Editing a minibinder against 1,4-dihydroxy-2-naphthoyl-CoA hydrolase

The target, 1,4-dihydroxy-2-naphthoyl-CoA hydrolase, has this sequence: MLLCRTVRFGDTDAAGVVHFARLLSWCHEAYEESLERYGIAAAAIFPGTAAERPAIALPIVHCSADFRRPLVCGDPLAIALEPLRIDPGCFELRYRFSSAGEPVAEGLTRHLAIDSRSRQRCSLPEPIQRWLEASALQGGIQPL

The binder starts as: GIARERMKETAREVIEYYNPNAEIESMEFKGDKTLIVHASLPNPPSPSAKGLEIFVKVNDDGFVISIEVRFSYDN

Modelled complex:
């Protein structure tokens, strides 16, 4: 799945380069968009009010980002999302950022399935498993 | 120097993005190019991070080239 953006003035710091936190927010936007396009409602995955919490939470347990070069206002940006199942209760998302066809950054988030009541590790929700499987058929996720 | 301030600002931005009420418990520089930050969240929502460990690295020119965040959760 591909998300396209243009770097705006408000995305940049006093030195004129993109804030690192903005990169993280674009990763999360790409993740949310991919779920939506597949038909997974946000309420099924993300916390809402206390009365409508998901039975299985998917907290981030690790994230990272690496810059190859700075991004500046006006740069075109394409974000390719590659989900990868690690095991029955864990997946990673790899984010490849390019500008005008050149790689410029990478991001990674790792997600763990936790039963919301027991607080114990559990299997991934079935819609997430299907989303991961569908992503593999497009060459995104590879079996280990 | 400028690189050290850039590393600290980057860590603060990441903390604000994930846990705006987090309290920084320590900042430790490993040489000239790495910052390690530990922060805690006194009243985390559930399920949420109760703390973060953040690693920020810069290149020879002092630009941030990588961030790693490890989240800790209650029990």
């Amino acid at each position: 799945m591909l998300l396209c953006r243009t770097v705006r003035f408000g995305d940049t710091d006093a030195a004129g380069v993109v804030h690192f936190a903005r990169l993280l927010s674009w990763c999360h936007e790409a993740y949310e968009e991919s779920l939506e396009r597949y038909g997974i409602a946000a309420a099924a995955i993300f916390p809402g009010t206390a009365a409508e919490r998901p039975a299985i939470a998917l907290p981030i347990v690790h994230c990272s980002a690496d810059f190859r070069r700075p991004l500046v206002c006006g740069d075109p940006l394409a974000i390719a999302l590659e989900p990868l199942r690690i095991d029955p209760g864990c997946f990673e998302l790899r984010y490849r950022f390019s500008s005008a066809g050149e790689p410029v950054a990478e991001g990674l988030t790792r997600h763990l399935a936790i039963d919301s009541r027991s607080r114990q590790r559990c299997s991934l929700p079935e819609p997430i498993q299907r989303w991961l499987e569908a992503s593999a058929l497009q060459g995104g996720i590879q079996p280990l | 120097g400028i690189a050290r301030e850039r590393m600290k600002e980057t860590a603060r931005e990441v903390i604000e993005y994930y846990n705006p009420n987090a309290e920084i418990e320590s900042m430790e520089f490993k040489g000239d190019k790495t910052l390690i930050v530990h922060a805690s969240l006194p009243n985390p929502p559930s399920p949420s991070a109760k703390g973060l460990e953040i690693f920020v690295k810069v290149n020879d020119d002092g630009f941030v080239i990588s961030i790693e965040v490890r989240f800790s959760y209650d029990n």

All structures and effects on binding here are a model's predictions, presumably reasonable but not measured.

The first step is Phe71Tyr. In the binder's fourth strand, Phe71 lies against target residues Ile60 to Cys63, and its backbone hydrogen-bonds to Val61. Is the edit harmful or helpful to the complex? Harmful, the model predicts, so the starting sequence remains the working design. Tyr71 hydrogen-bonds to the backbone of target Ile60, but packs only on Val61 and loses the backbone bond there. The added hydroxyl probably pulls the ring out of a snug seat.

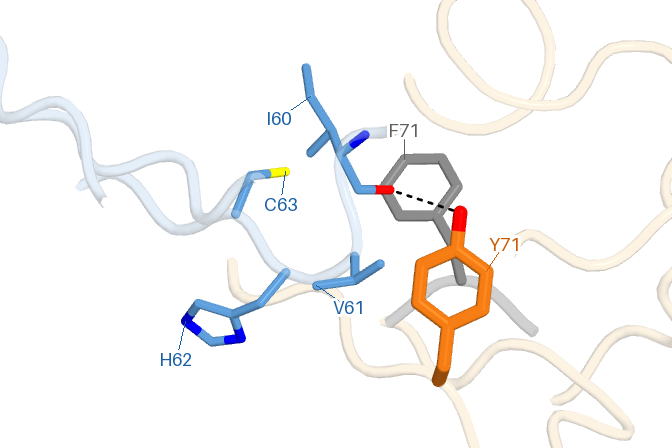
Phe71Tyr beside target Ile60 to Cys63, with the old side chain gray, the new one orange and target residues blue. Throughout, dashed lines are the polar contacts of just the one model drawn; the text counts only contacts that most of the models share.

Tyr17Leu alters the binder's first helix, where Tyr17 rests on target Leu24 and Ser25. True or false: this variant binds less tightly than the working design. True, as modelled, and it is dropped. Leucine reaches the same residues, but binder Tyr73 loses its hydrogen bond to target Ile60. The local contacts do not explain the decline.

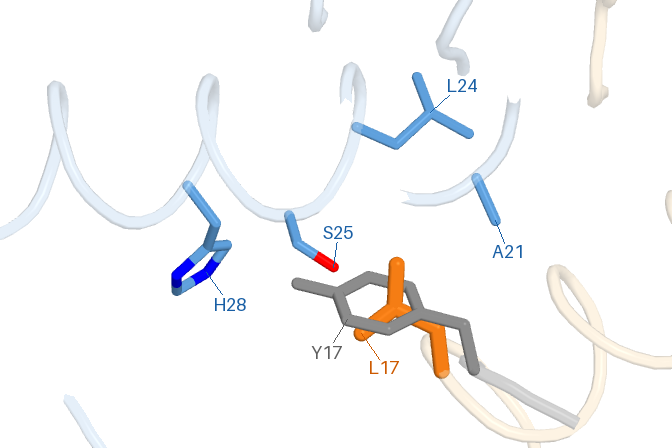
Tyr17Leu with target Ala21, Leu24, Ser25 and His28.

Arg70Val/Phe71Ile replaces the binder's phenylalanine and its neighbor Arg70, which only grazes target Val61 and His62. Does this compromise recognition of the target? Yes, predicted recognition suffers, and the pair is discarded. Val70 hardly reaches His62, while Ile71 retains only packing on Val61. Losing the broad ring is a plausible cause, though the edits are not separated.

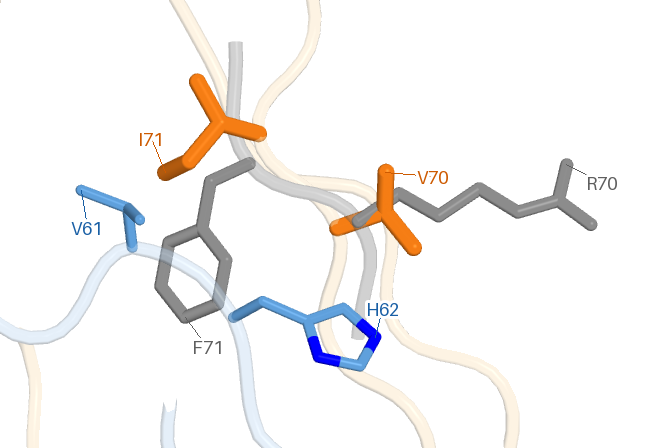
Arg70Val/Phe71Ile near target Val61 and His62, with the old binder laid onto the new pose.

Arg70Tyr changes only that loosely engaged arginine. How does the binder then compare with the working design? It is predicted to bind better, and becomes the working design. Tyr70 packs on target His62, while binder Glu68 gives up its contacts with that histidine. A flat ring probably makes a steadier partner for the imidazole than a flexible, positively charged chain.

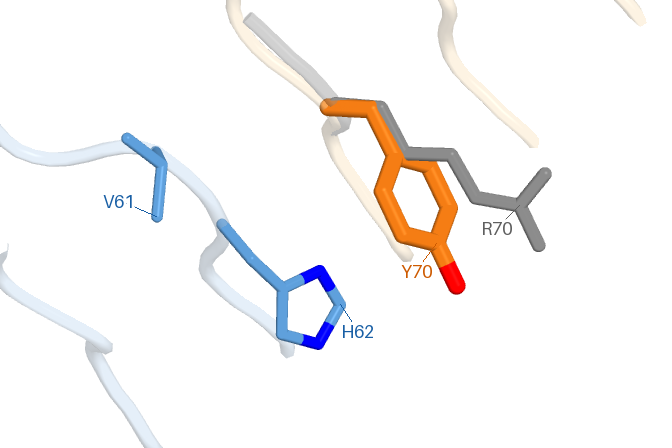
Arg70Tyr beside target Val61 and His62.

Val69Ile/Tyr70Arg puts arginine back in place of that ring and enlarges binder Val69, which packs on target Cys63 and bonds to its backbone. Does the pair harm or help the complex? It does great harm in the prediction and is rejected. Ile69 keeps valine's contacts, but the packing of binder residues 70 and 71 on target His62 fades. Undoing the previous gain likely explains part of the fall, and crowding by isoleucine may add to it.

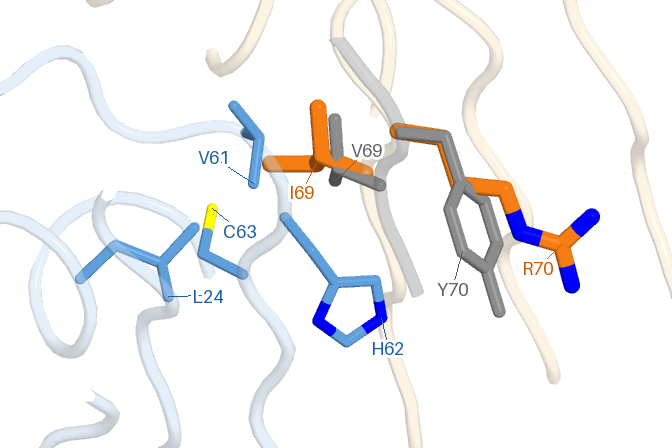
Val69Ile/Tyr70Arg with target Leu24, Val61, His62 and Cys63.

Ser46Ala/Phe71Val shrinks the binder's ring on target Ile60 to Cys63 and changes a loop serine that brushes target Arg53 and Arg119. True or false: binding becomes less tight. True, by a wide computed margin, so neither edit stays. Ala46 finds target Pro59, but Val71 holds only Val61, and binder Tyr73 loses its hold on Pro59 and Ile60. Valine seems too small to replace the ring, although the loop edit may share the blame.

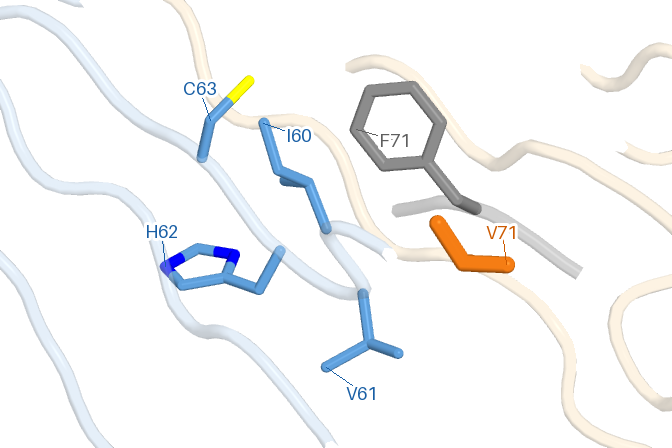
Phe71Val against target Ile60, Val61, His62 and Cys63.

Next comes Tyr17Leu/Pro47Val. Binder Tyr17 now lies on target Ser25 and His28, and the binder's loop residue Pro47 touches the target's own Pro47. Is recognition compromised? No, it is predicted to improve, and both edits enter the working design. Leu17 settles on target Leu24, a good hydrophobic match, and Val47 keeps the proline contact. Binder Asp74 also gains a backbone hydrogen bond to target Arg119. Since Tyr17Leu alone fared worse earlier, the gain may depend on a more flexible loop or on Tyr70 now being present.

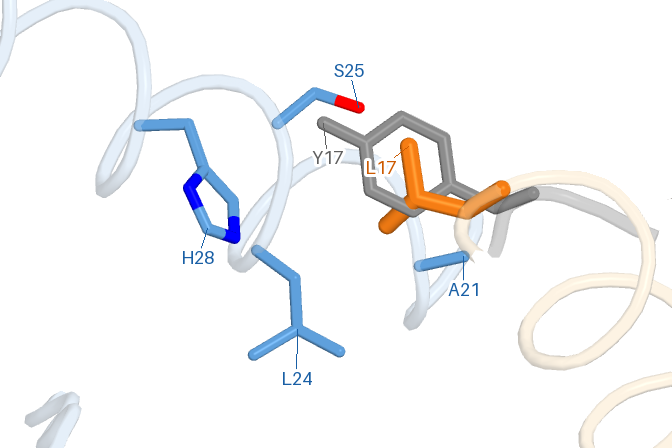
Tyr17Leu near target Ala21, Leu24, Ser25 and His28.

Glu13Asp shortens a binder helix residue that packs on and hydrogen-bonds to target His19. How does binding compare afterward? It is computed to be comparable, and Glu13 stays. Aspartate only skims target His19 and Ala21, which suggests that the lost bond is worth little.

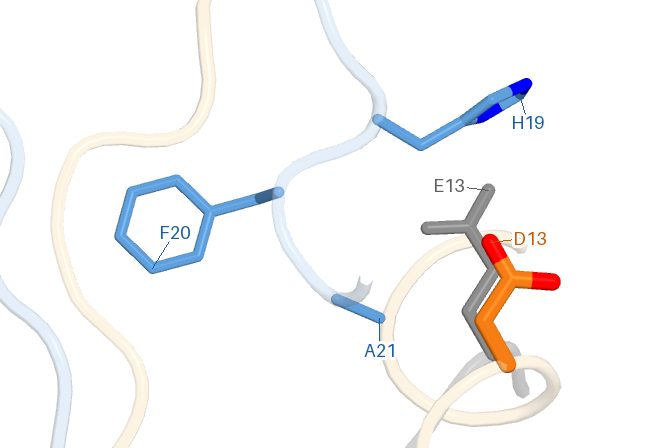
Glu13Asp beside target His19, Phe20 and Ala21.

Phe71Ile, on its own, removes the binder's ring from target Ile60 to Cys63. Is that harmful or helpful? The prediction says harmful, and phenylalanine is retained. Ile71 keeps the backbone bond to target Val61 and packs on Ile60 and Val61, but misses His62 and Cys63. Being hydrophobic is apparently not enough here, and the ring's shape and reach matter too.

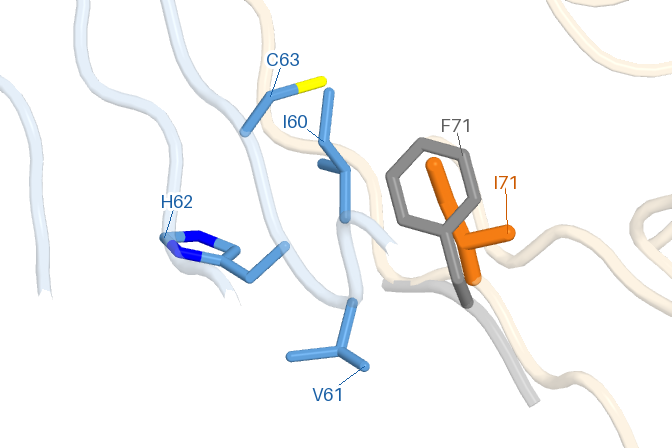
Phe71Ile with target Ile60 to Cys63.

Leu17Met/Tyr70Glu replaces binder residues that pack on target Leu24 and His62, respectively. True or false: the variant binds less tightly. False; modelled binding is roughly equal, and the working design stands. Met17 covers target Leu24 and Ser25, while Glu70 packs on His62 and hydrogen-bonds to it. Unless the effects cancel, both positions have some latitude, and a carboxylate may serve the histidine as well as a ring does.

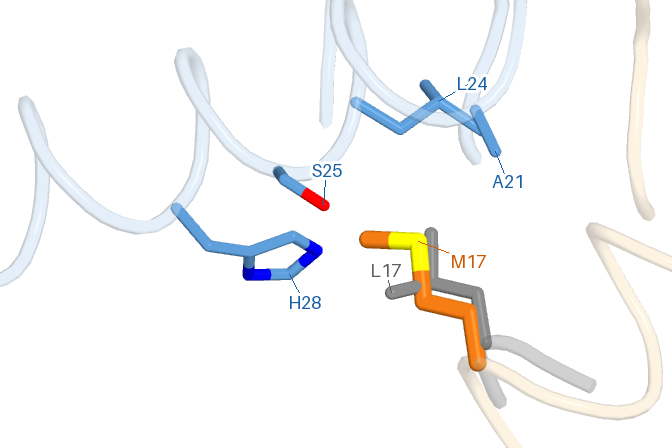
Leu17Met near target Ala21, Leu24, Ser25 and His28.

Leu41Asn/Ile67Val changes two binder strands. Leu41, in the second, has no lasting contact with the target. Ile67, in the fourth, packs on target Phe20, Leu24 and Ala65 and pairs with the Ala65 backbone. Does the change compromise recognition? No, computed recognition improves, and this becomes the working design. Asn41 stays clear of the target, Val67 keeps Phe20 and the backbone bond, and binder Glu68 regains its hydrogen bond to target His62. A smaller side chain may let the strand sit more comfortably, but an indirect effect of Asn41 is also possible.

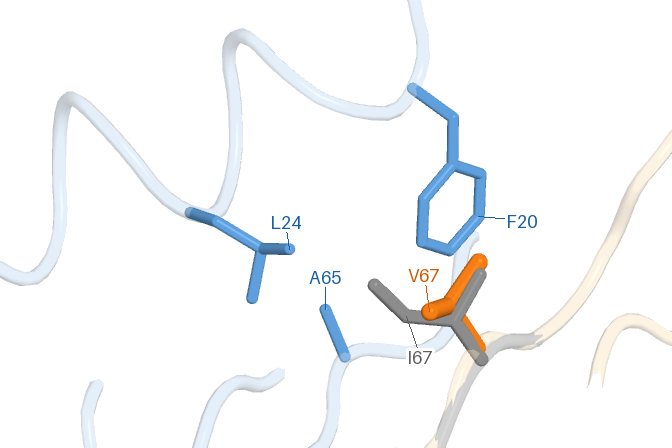
Ile67Val among target Phe20, Leu24 and Ala65.

Leu17Ala/Tyr18Phe trims the binder's helix, where Leu17 meets target Leu24, and Tyr18 packs on target His28 and Cys63 and hydrogen-bonds to His28. How does the result compare with the working design? It is expected to bind worse and is set aside. Ala17 scarcely reaches Leu24, and Phe18, lacking the hydroxyl, leaves His28 to lie on Leu24 and Cys63. Either the thinner packing or the missing bond could be responsible.

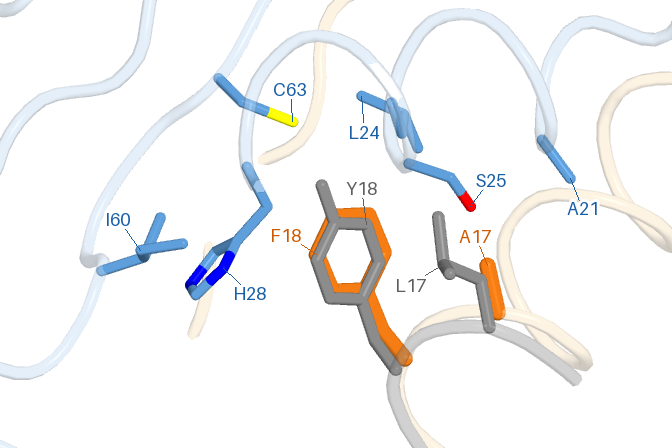
Leu17Ala/Tyr18Phe with target Leu24, His28, Cys63 and nearby residues.

Glu13Lys reverses the charge of the binder residue bonded to target His19. Does this harm or help the complex? Neither; it is roughly neutral in the model and is not adopted. Lys13 still packs on His19, without the hydrogen bond, so charge seems to matter little here.

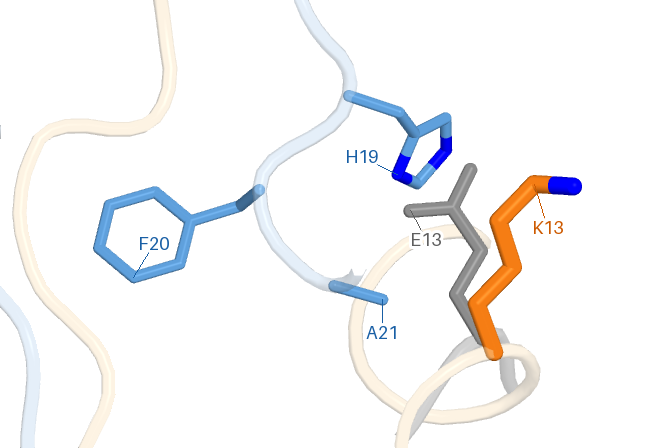
Glu13Lys beside target His19, Phe20 and Ala21.

Val14Ile/Tyr18Trp enlarges binder Val14, which lightly touches target Ala21 and Leu24, and Tyr18, the partner of target His28 and Cys63. True or false: this variant binds less tightly. True, by prediction, so it is not kept. Ile14 now packs on target Leu24 and Trp18 on His28 and Ile60, but the His28 hydrogen bond and Cys63 contact disappear. Extra bulk apparently does not make up for tyrosine's fit.

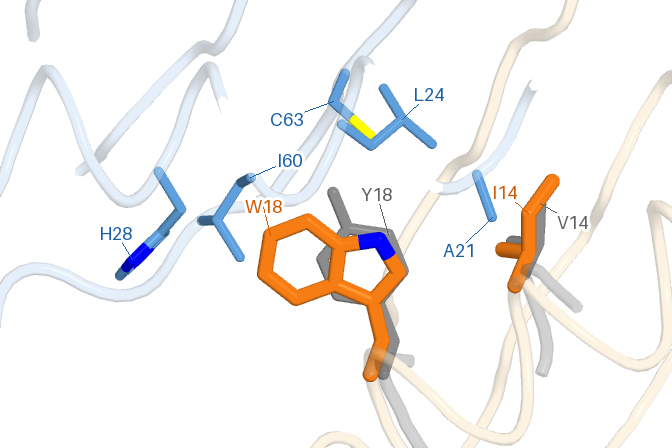
Val14Ile/Tyr18Trp with target Ala21, Leu24, His28, Ile60 and Cys63.

Glu13Asp returns on the updated working design, where binder Glu13 still bonds to target His19. Is recognition compromised this time? No, predicted recognition is essentially unaffected, and nothing is carried forward. Asp13 again sits at the limit of its reach from target His19 and Ala21, supporting the view that this contact is dispensable.

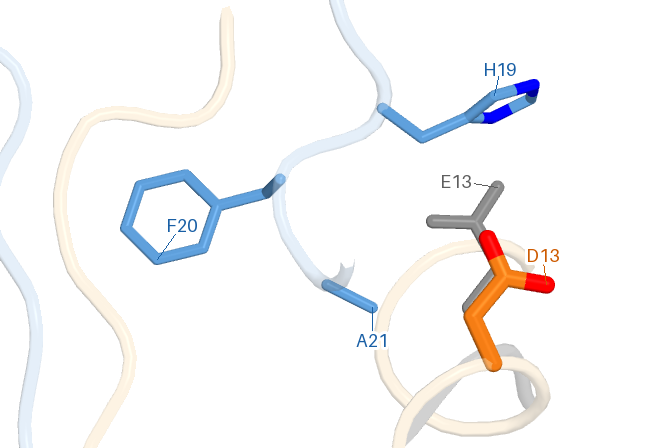
Glu13Asp near target His19, Phe20 and Ala21.

Thr10Ser/Val69Ile alters binder Thr10, a helix residue now just brushing target Phe20, and Val69, which sits on target Cys63. How does binding compare with the working design's? It is modelled as worse, and both edits are dropped. The contacts are unchanged and offer no explanation. Both pairs containing Ile69 have lost ground, hinting at limited room there, but that edit has not been tried alone.

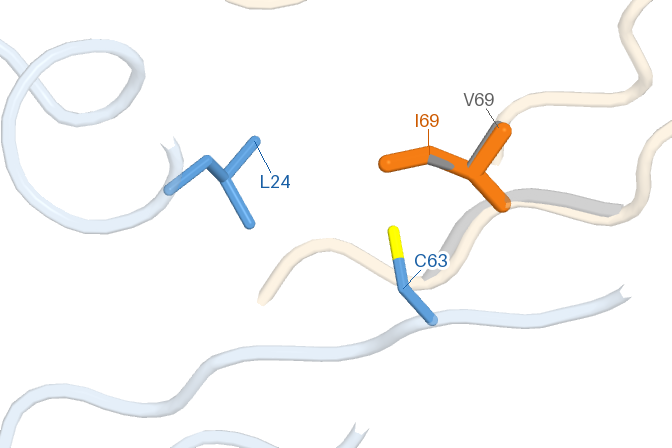
Val69Ile beside target Leu24 and Cys63.

Ile65Val/Val67Arg edits binder residues whose backbones pair with target Phe67 and Ala65, respectively; Val67 also packs on target Phe20. Is this harmful or helpful? Very harmful, according to the prediction, and the working design is unchanged. Both backbone bonds survive, and Arg67 lies against target Phe20 and Leu24. Pushing a charge into this hydrophobic patch is the likeliest cost, though Val65 may contribute.

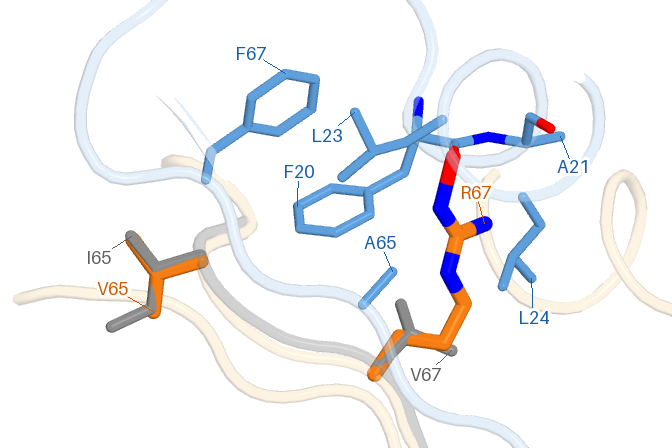
Ile65Val/Val67Arg with target Phe20, Leu24, Ala65, Phe67 and their neighbors.

Val14Tyr/Val64Leu enlarges two binder valines, one in the helix near target Ala21 and Leu24, the other in a loop against target Phe20. True or false: binding becomes less tight. True, and the predicted loss is large, so the valines stay. Tyr14 packs on target Phe20, Leu24 and Cys63, and Leu64 moves to target Phe67. Meanwhile binder Leu17 loses Leu24, and binder Tyr18 loses His28. The large ring probably wedges the helix out of position.

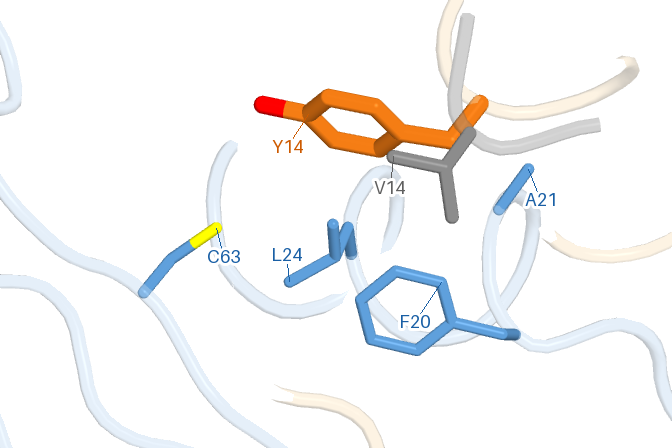
Val14Tyr among target Phe20, Ala21, Leu24 and Cys63.

Glu68Trp/Tyr73Phe changes binder Glu68, which packs on target His62 and Ser64 and hydrogen-bonds to His62, and the binder's loop residue Tyr73, which rests on target Pro59 and bonds to the Ile60 backbone. Does this compromise recognition? Yes, in the model it does, and the pair is declined. Trp68 reproduces glutamate's contacts, while Phe73 packs on target Pro59 and Val61 without the bond to Ile60. The missing hydroxyl is a reasonable suspect, though tryptophan's bulk cannot be excluded.

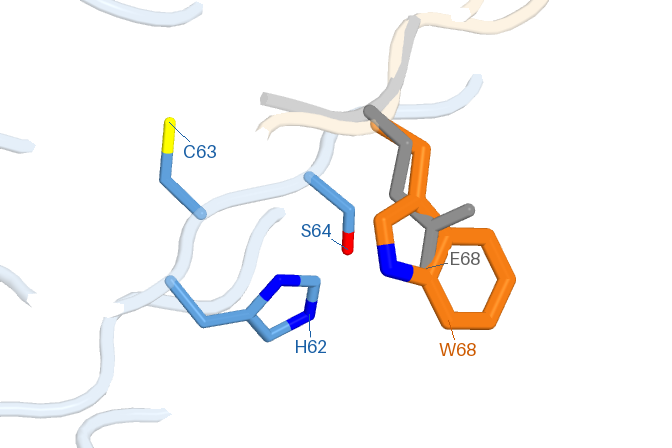
Glu68Trp beside target His62, Cys63 and Ser64.

The best design carries Tyr17Leu/Leu41Asn/Pro47Val/Ile67Val/Arg70Tyr and is predicted to bind far better than the starting one, with a confidently modelled interface. Its sequence is: GIARERMKETAREVIELYNPNAEIESMEFKGDKTLIVHASNPNPPSVSAKGLEIFVKVNDDGFVISVEVYFSYDN

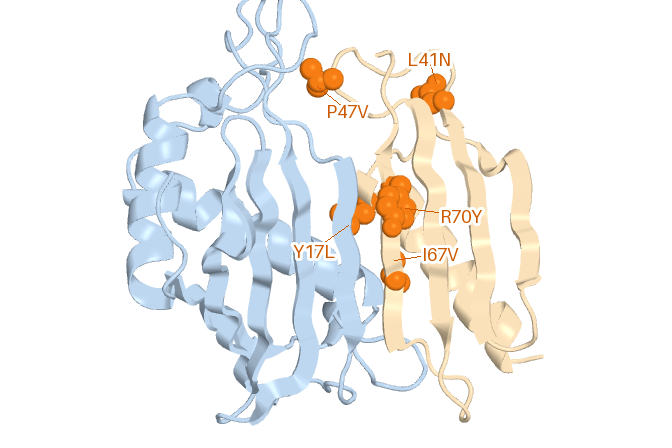
The final complex, with the target pale blue, the binder pale orange and side chains that differ from the start as orange spheres.

The predictions favor a binder that pairs a strand with the target's, joining the backbones of binder positions 65, 67, 69 and 71 to target Phe67, Ala65, Cys63 and Val61. Along that strand they favor phenylalanine at 71, compact valines at 67 and 69, and a side chain at 70 that engages target His62, such as tyrosine or perhaps glutamate. On the binder's helix, the preference is for leucine or methionine at 17 against target Leu24 and tyrosine at 18 bonded to target His28, while position 13 is tolerant. In the binder's loops, the best design has valines at 47 and 64 on target Pro47 and Phe20, and Tyr73 bonded to the backbone of target Ile60.

The clearest thing to avoid is replacing binder Phe71. Paired edits also argue, less directly, against a charge at binder position 67, extra bulk at 14, 64 or 69, and removing the hydroxyls of Tyr18 and Tyr73.